# Designing a nanobody against sporulation protein YqfC

The target is sporulation protein YqfC from Bacillota.

Target sequence: MNREQIKEKMVSAMDLPKDVIQNASVITILGRNELCIENYRGIIEYTDTLIRVQTRAGQIRIQGKRLRIQYYTNDEMKVTGALSSLEFTEGRNPG

Starting nanobody, numbered sequentially along its chain: QVQLQESGGGLVQPGGSLRLSCAASGTDQPPLLLGWYRQAPGKERELVASITQDGTTKYAESVEGRFTISRDNVKNTLYLQMNSLKPEDTAMYYCRDIVRKSWGQGTQVTVSS

The two are predicted to dock like this:
Amino acid sequence: MNREQIKEKMVSAMDLPKDVIQNASVITILGRNELCIENYRGIIEYTDTLIRVQTRAGQIRIQGKRLRIQYYTNDEMKVTGALSSLEFTEGRNPG
Amino acid sequence: QVQLQESGGGLVQPGGSLRLSCAASGTDQPPLLLGWYRQAPGKERELVASITQDGTTKYAESVEGRFTISRDNVKNTLYLQMNSLKPEDTAMYYCRDIVRKSWGQGTQVTVSS
């Protein structure tokens, strides 16, 4: 099952409003080594231990070791490495 | 496939300034992370500065306070303002799309009295 098929099943099972779903980012994690983000806006920070991604709903903070963005398109990015944590934040910059 | 073209290198005296430019083309989305690297003779290529799409910057310790990286996302152009240049800054300078791992051809900066 590819990520589009997984996303479609999750949308149907969750019974969410369409405008929330269309603005949402979809994160797919395979084990602890691969993470894909769809519907992102850009990156804020990129190191081998921390990747911060901007989305419409806020920021996604990915922590781990040997992190890298393997590829990205306008719609998705694929992160590989040893994933430790995933945190959702508001995306405010420190003042 | 992103294409990168540097310009603005040259010969300058110690204490002088140069501004490097890098035009990025061949992509619909502005590069997520752009950087300037340099390679002096006999040394490895090193990161000088980087900047994200939303403007967050990082600098090598050796250039902080003297160099300023910036970008124009409308023109898809990356810049490096280099002030207070030292002979140690002599190197070939490269623009890079860090996430896509694409390199420009380089522009030479020579700081010599």

Every structure and binding outcome here is a computed prediction, and none has been measured.

## Mutant 1: D54R

The starting design is the first baseline. Its Asp54, in the CDR2 binding loop, rests against target Ile44. In what direction, if any, would D54R move predicted binding?

Result: Downward, so the baseline stays. The mutant has no reliably predicted binding pose. A long, positive side chain may be a poor match for a surface that offers the greasy Ile44 and has its own arginine, Arg41, nearby.

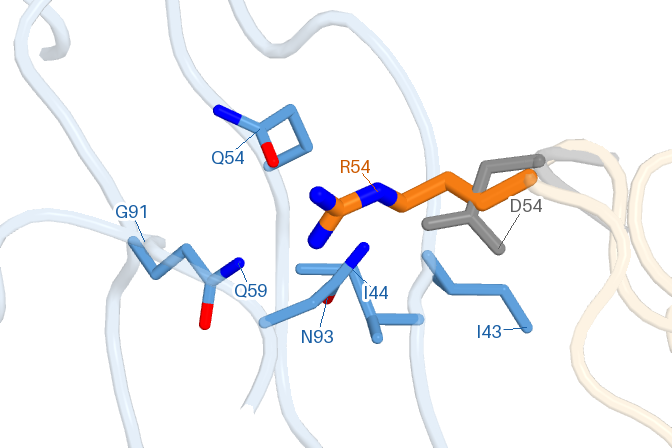
D54R overlaid on the baseline pose near target Ile43, Ile44 and Gln54, with the old side chain gray, the new one orange and target residues blue. These views use one predicted model apiece and draw its polar contacts as dashes; only those that persist from model to model count as bonds in the text.

## Mutant 2: P30V, Q53N and K101N

Binder Pro30 in CDR1 has no steady contact, Gln53 in CDR2 grazes target Arg41, Gly42 and Ile43, and Lys101 in CDR3 sits near the like-charged target Arg68. What is the verdict on P30V, Q53N and K101N together?

Result: Highly beneficial in the prediction, and all three enter the baseline. Val30 forms a backbone hydrogen bond with target Asn74. Asn53 hydrogen-bonds to the backbone of target Arg41 and Ile43 and lies against Gly42. Asn101 has no steady contact, while binder Thr56 now meets target Ile44. New hydrogen bonds and less charge repulsion could both help, but no single substitution can claim the gain.

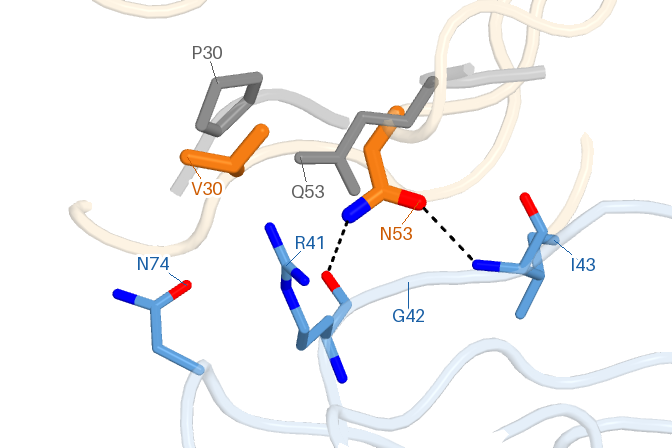
Q53N and P30V with target Arg41, Gly42, Ile43 and Asn74.

## Mutant 3: N53K

Binder Asn53 bonds to the backbone of target Arg41 and Ile43 and touches Gly42. Is the nanobody predicted to be a worse binder than the baseline after N53K?

Result: Yes, much worse, and Asn53 stays. Lysine keeps only the bond to Arg41. Binder Thr52 loses its hydrogen bond and packing with target Ile43, and Gln29 leaves target Asn74, though Leu33 picks up Ile43. Lysine is probably too long, and lacks the amide that can both donate and accept hydrogen bonds.

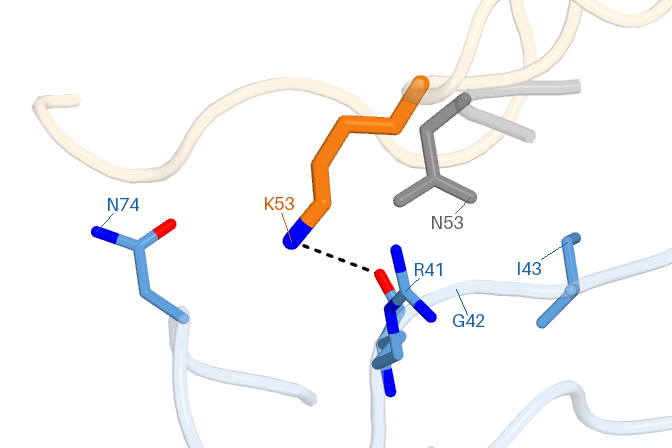
N53K with target Arg41, Gly42, Ile43 and Asn74.

## Mutant 4: N53D

Aspartate is nearly the same shape as the binder's Asn53, which bonds to the target backbone at Arg41 and Ile43. Does N53D favor predicted binding or disfavor it?

Result: It strongly disfavors it, leaving the baseline unchanged. No trustworthy pose emerges. Size alone is evidently not enough: aspartate cannot normally donate a hydrogen bond, and its negative charge would be unwelcome beside backbone carbonyl oxygens.

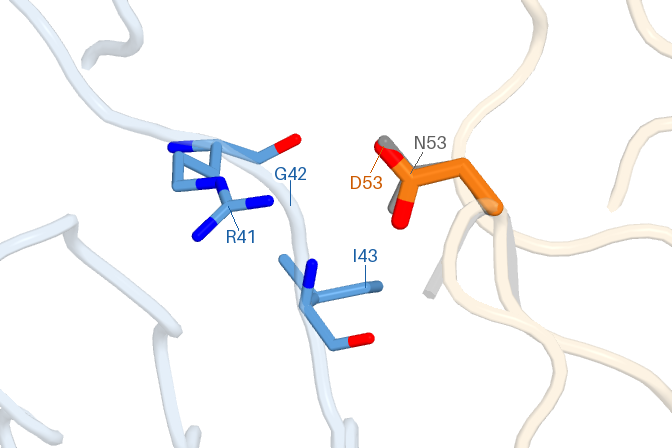
N53D overlaid on the baseline pose beside target Arg41, Gly42 and Ile43.

## Mutant 5: L32R

Leu32 in the binder's CDR1 nestles against target Tyr40, Ile43 and Tyr72, and forms a backbone hydrogen bond with Tyr72. Might L32R make this a weaker binder in the model?

Result: Yes, far weaker, so Leu32 remains. The mutant cannot be placed on the target with confidence. Two aromatic rings and an isoleucine make a hydrophobic setting, where burying arginine's charge is likely to be costly.

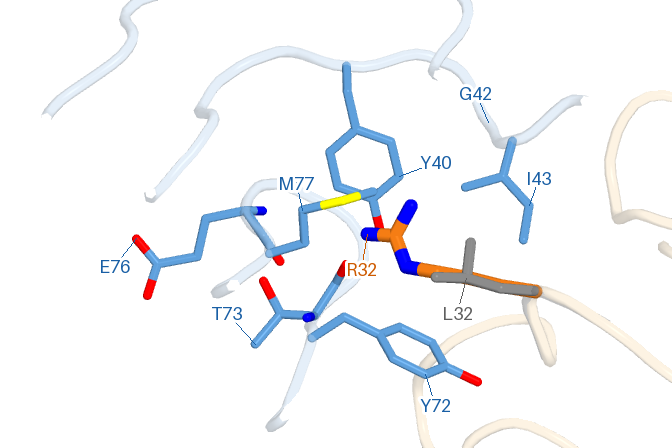
L32R overlaid on the baseline pose among target Tyr40, Ile43, Tyr72 and Met77.

## Mutant 6: N53R

Binder Asn53 spans target Arg41 to Ile43, bonding to the backbone at both ends. If N53R were adopted, would it be worth keeping for binding?

Result: No, predicted binding declines, though less steeply than with lysine. Arginine also holds only the Arg41 bond. Binder Thr52 loses its bond to target Ile43 and Thr56 leaves Ile44, while Gln29 gains a bond to the backbone of target Asn74. Arginine has donors to spare, but seems too long for asparagine's close fit.

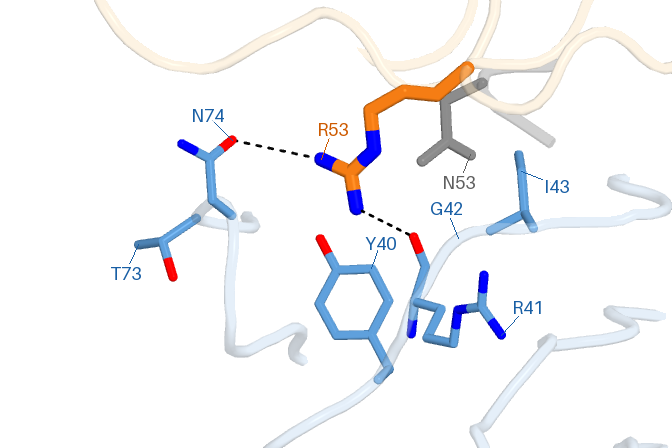
N53R with target Arg41, Gly42, Ile43 and Asn74.

## Mutant 7: D54W

In the current baseline, binder Asp54 forms a salt bridge with target Arg92. Which way, if at all, would D54W move predicted binding?

Result: Upward, and Trp54 joins the baseline. The salt bridge is gone, and the ring lies against target Arg41 and Gln54. Binder Thr56 gains a hydrogen bond to the backbone of target Ile44, while Thr52 stops packing on that residue. Covering this surface with a largely nonpolar group seems to be worth more than the charge pair.

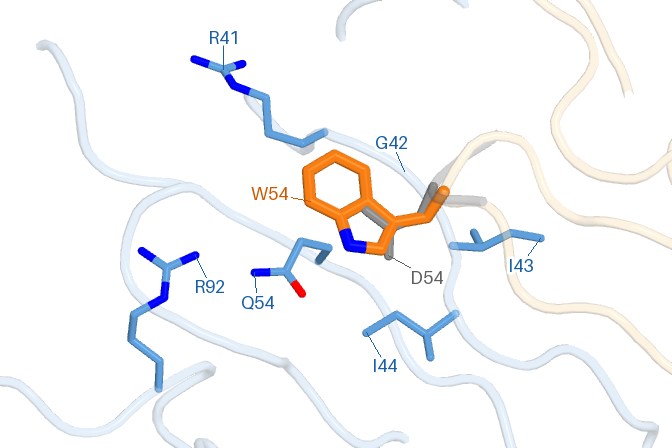
D54W with target Arg41, Ile44, Gln54 and Arg92.

## Mutant 8: N53M

With Trp54 beside it, binder Asn53 still touches target Gly42 and bonds to the backbone of Arg41 and Ile43. What is the verdict on N53M?

Result: Severely detrimental to predicted binding, so Asn53 is retained. The model finds no convincing pose. Methionine is uncharged but cannot replace the amide's hydrogen bonds, which suggests that charge is not the only difficulty at this position.

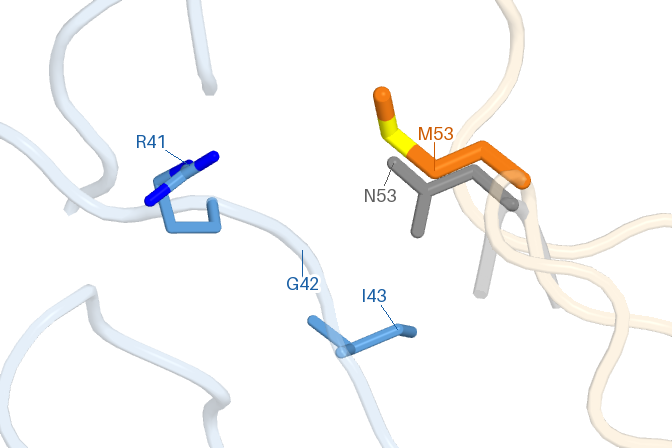
N53M beside target Arg41, Gly42 and Ile43.

## Mutant 9: Q29E, V30P and W54D

Binder Gln29 touches target Thr73 and Asn74, Val30 has a backbone bond to Asn74, and Trp54 covers target Arg41 and Gln54. Is the nanobody expected to bind worse than the baseline after Q29E, V30P and W54D?

Result: Yes, far worse, and none is kept. Glu29 preserves glutamine's contacts, but Pro30 only brushes target Tyr72 and Asn74, and Asp54 only brushes Ile43 and Ile44. Binder Asp28 and Thr56 lose their bonds to target Asn74 and Ile44 respectively, although Thr52 regains Ile44. Proline lacks a backbone NH, and W54D undoes an earlier gain. Both may contribute, but their shares cannot be separated from that of Q29E.

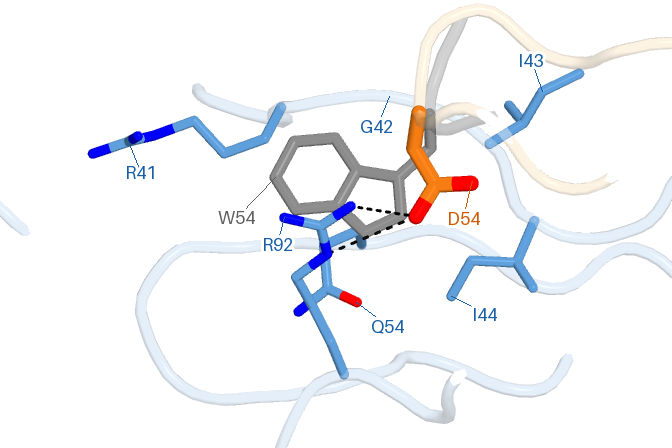
W54D with target Arg41, Ile43, Ile44 and Gln54.

## Mutant 10: T52F, V99M and R100Y

Binder Thr52 packs against target Ile43 and bonds to its backbone. In CDR3, Val99 contacts target Tyr46, Ile69 and Tyr72, and Arg100 both leans on and hydrogen-bonds to Tyr72. Do T52F, V99M and R100Y together favor modelled binding or disfavor it?

Result: They heavily disfavor it, and the baseline stands. No dependable pose is found. Phenylalanine lacks threonine's hydroxyl, and the larger residues at 52 and 99 may crowd the interface, but any of the three could be responsible.

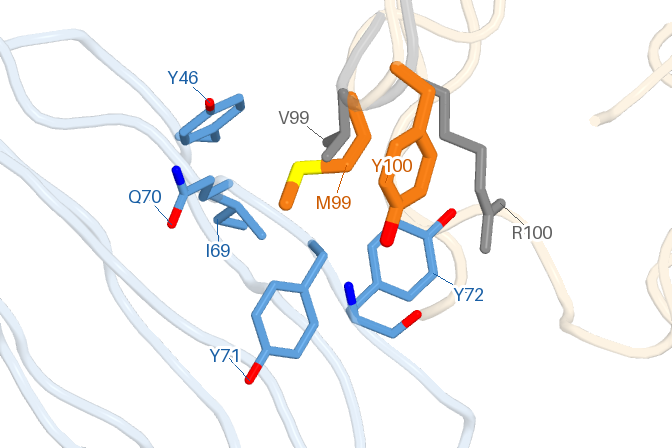
V99M and R100Y overlaid on the baseline pose near target Tyr46, Ile69 and Tyr72.

## Mutant 11: D97L

Asp97 in the binder's CDR3 makes only glancing contact with target Tyr72. Would D97L weaken predicted binding?

Result: Yes, greatly, so Asp97 stays. Leu97 finds no steady contact, and the nanobody shifts on the target. Binder Arg100 loses both its bond and its packing with target Tyr72, and Gln29 leaves Asn74. Asp97 may help hold CDR3 in shape, since its own target contact hardly explains such a loss.

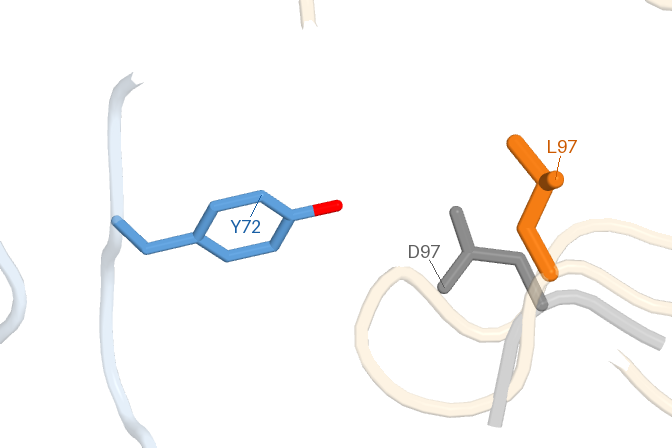
D97L beside target Tyr72.

## Mutant 12: P31W

Pro31 in the binder's CDR1 just skims target Tyr72. Would P31W be worth adopting for binding?

Result: No, predicted binding falls sharply. Tryptophan, for all its size, also just skims Tyr72. Binder Val30 gains packing and a backbone bond with that tyrosine, but Gln29 loses target Thr73 and Asn74. Proline's rigid ring may set the path of the loop so that its neighbors meet the target well.

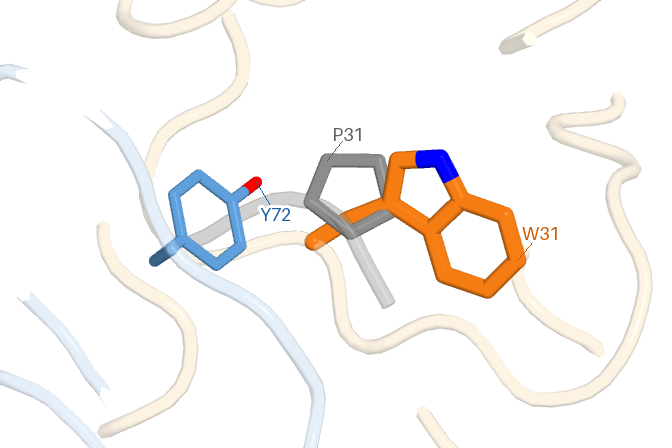
P31W beside target Tyr72.

## Mutant 13: L33H

Leu33 in the binder's CDR1 sits against target Tyr46. In what direction, if any, would L33H move predicted binding?

Result: Steeply downward, and Leu33 is kept. The predicted pose is no longer reliable. Histidine can stack with tyrosine, but it is flatter and more polar than leucine, and probably makes a poorer hydrophobic partner here.

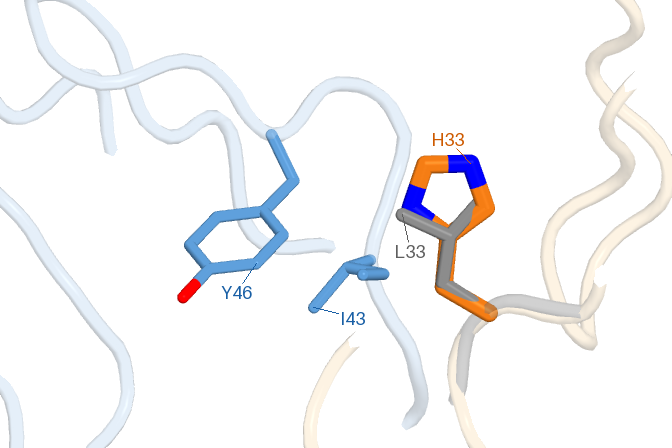
L33H overlaid on the baseline pose near target Ile43 and Tyr46.

## Mutant 14: W54I

Binder Trp54 lies across target Arg41 and Gln54. What is the verdict on W54I?

Result: Beneficial in the model, and Ile54 passes into the baseline. It keeps the contact with target Gln54 and trades Arg41 for Gly42 and Ile43. Binder Thr52 packs on target Ile44 again, while Thr56 loses its bond to that residue's backbone. With both tryptophan and isoleucine outdoing aspartate, and arginine trailing it, the position appears to prefer nonpolar groups. The compact one may settle closer to the target strand.

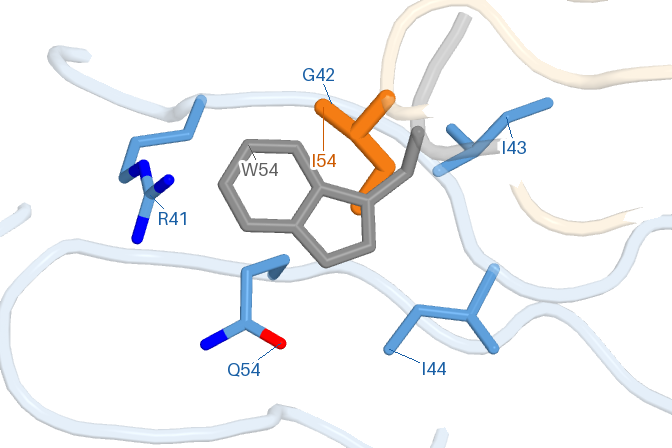
W54I with target Arg41, Gly42, Ile43 and Gln54.

## Mutant 15: T56S

Thr56 in the binder's CDR2 rests on target Ile44. Is the nanobody predicted to bind worse than the baseline after T56S?

Result: No, it binds about the same, and the baseline keeps threonine. Serine still touches Ile44 and adds a hydrogen bond to its backbone. That bond may simply offset the lost methyl group, so an extra contact need not bring a gain.

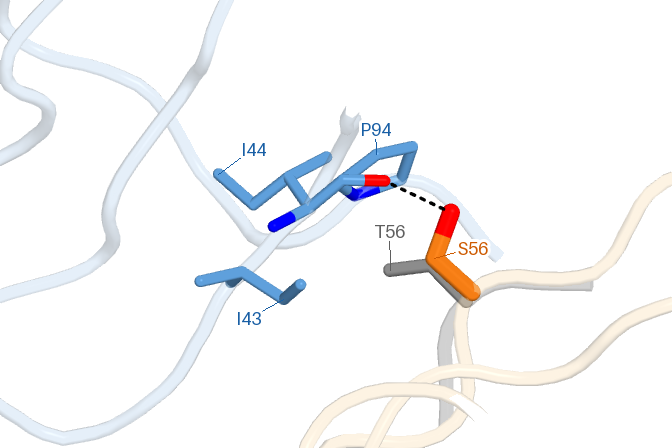
T56S with target Ile43, Ile44 and Pro94.

## Mutant 16: L32V, N53H and T56R

Binder Leu32 contacts target Tyr40, Ile43 and Tyr72, Asn53 bonds to the backbone of target Arg41 and Ile43, and Thr56 touches Ile44. Do L32V, N53H and T56R together favor computed binding or disfavor it?

Result: They disfavor it by a wide margin, and all are dropped. The model cannot settle on a credible pose. Valine may underfill leucine's site, histidine may miss asparagine's bonds, and arginine may sit poorly by Ile44. This mutant cannot tell those explanations apart.

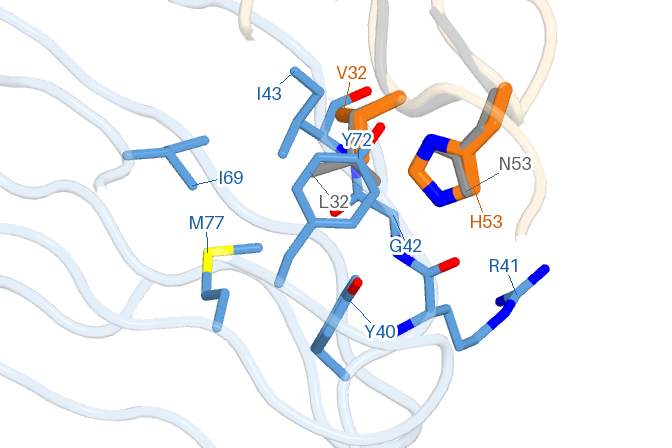
L32V and N53H overlaid on the baseline pose near target Tyr40, Arg41, Ile43 and Tyr72.

## Mutant 17: V99L

Binder Val99 fits against target Tyr46, Ile69 and Tyr72. Might V99L, which adds one carbon, make this a weaker binder in the prediction?

Result: Yes, weaker, so Val99 remains. Leucine touches the same three residues, while over in CDR2, binder Thr52 loses target Ile44. The contacts give no clear cause, though the longer side chain may nudge the nanobody out of its best fit.

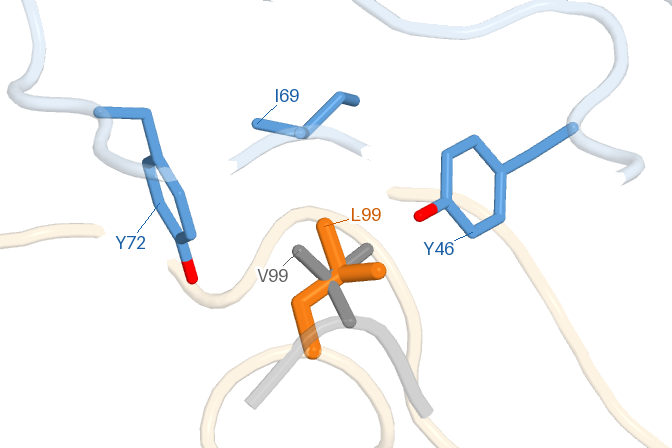
V99L with target Tyr46, Ile69 and Tyr72.

## Mutant 18: Q29M

Gln29 in the binder's CDR1 lies against target Thr73 and Asn74. If Q29M were adopted, would it be worth keeping?

Result: Not especially, as predicted binding barely changes, and Gln29 stays. Methionine keeps Thr73 and exchanges Asn74 for Tyr72. The two side chains are similar in length, and their packing seems roughly equivalent here.

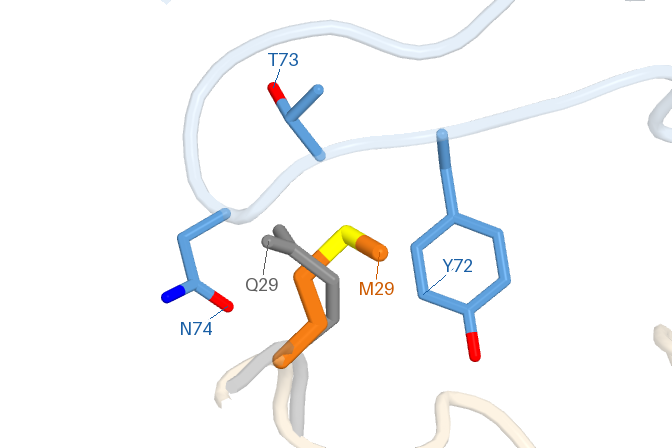
Q29M with target Tyr72, Thr73 and Asn74.

## The best design

The best design is mutant 14, which carries P30V, Q53N, D54I and K101N relative to the start. It has a confidently modelled interface and is predicted to bind far better than the starting nanobody.

Final sequence: QVQLQESGGGLVQPGGSLRLSCAASGTDQVPLLLGWYRQAPGKERELVASITNIGTTKYAESVEGRFTISRDNVKNTLYLQMNSLKPEDTAMYYCRDIVRNSWGQGTQVTVSS

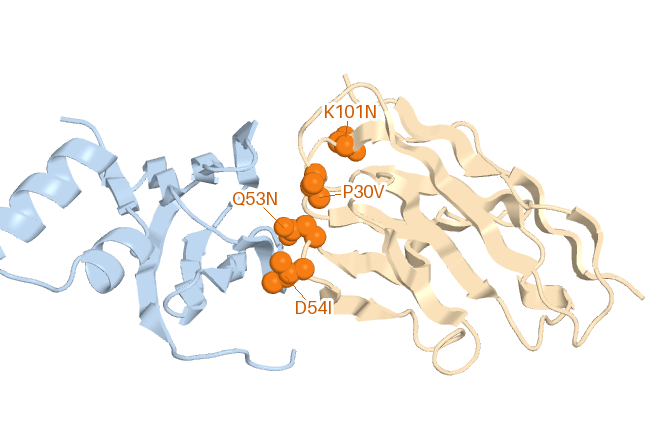
The final complex, with the target pale blue, the binder pale orange and the side chains that differ from the start as orange spheres.

## What this target wants from a binder

Along the target strand from Arg41 to Ile44, the predictions favor a short, neutral amide at binder position 53, bonding to the backbone of Arg41 and Ile43. Lysine, arginine, aspartate and methionine all fare worse there. Beside it, Thr52 adds another backbone bond, position 54 does best with the compact, nonpolar isoleucine, and position 56 accepts threonine or serine.

On the hydrophobic surface formed by target Tyr40, Ile43, Tyr46, Ile69 and Tyr72, they favor closely fitting aliphatic side chains: binder Leu32, Leu33 and Val99, with Arg100 also engaging Tyr72. At the target's Thr73 and Asn74 loop, the best design makes backbone bonds through Asp28 and Val30, and position 29 takes glutamine or methionine.

The predictions argue against charged residues at binder positions 32, 53 and 54, histidine at 33 and extra bulk at 99. They also favor keeping Pro31 and Asp97, which scarcely touch the target but may shape the loops that do.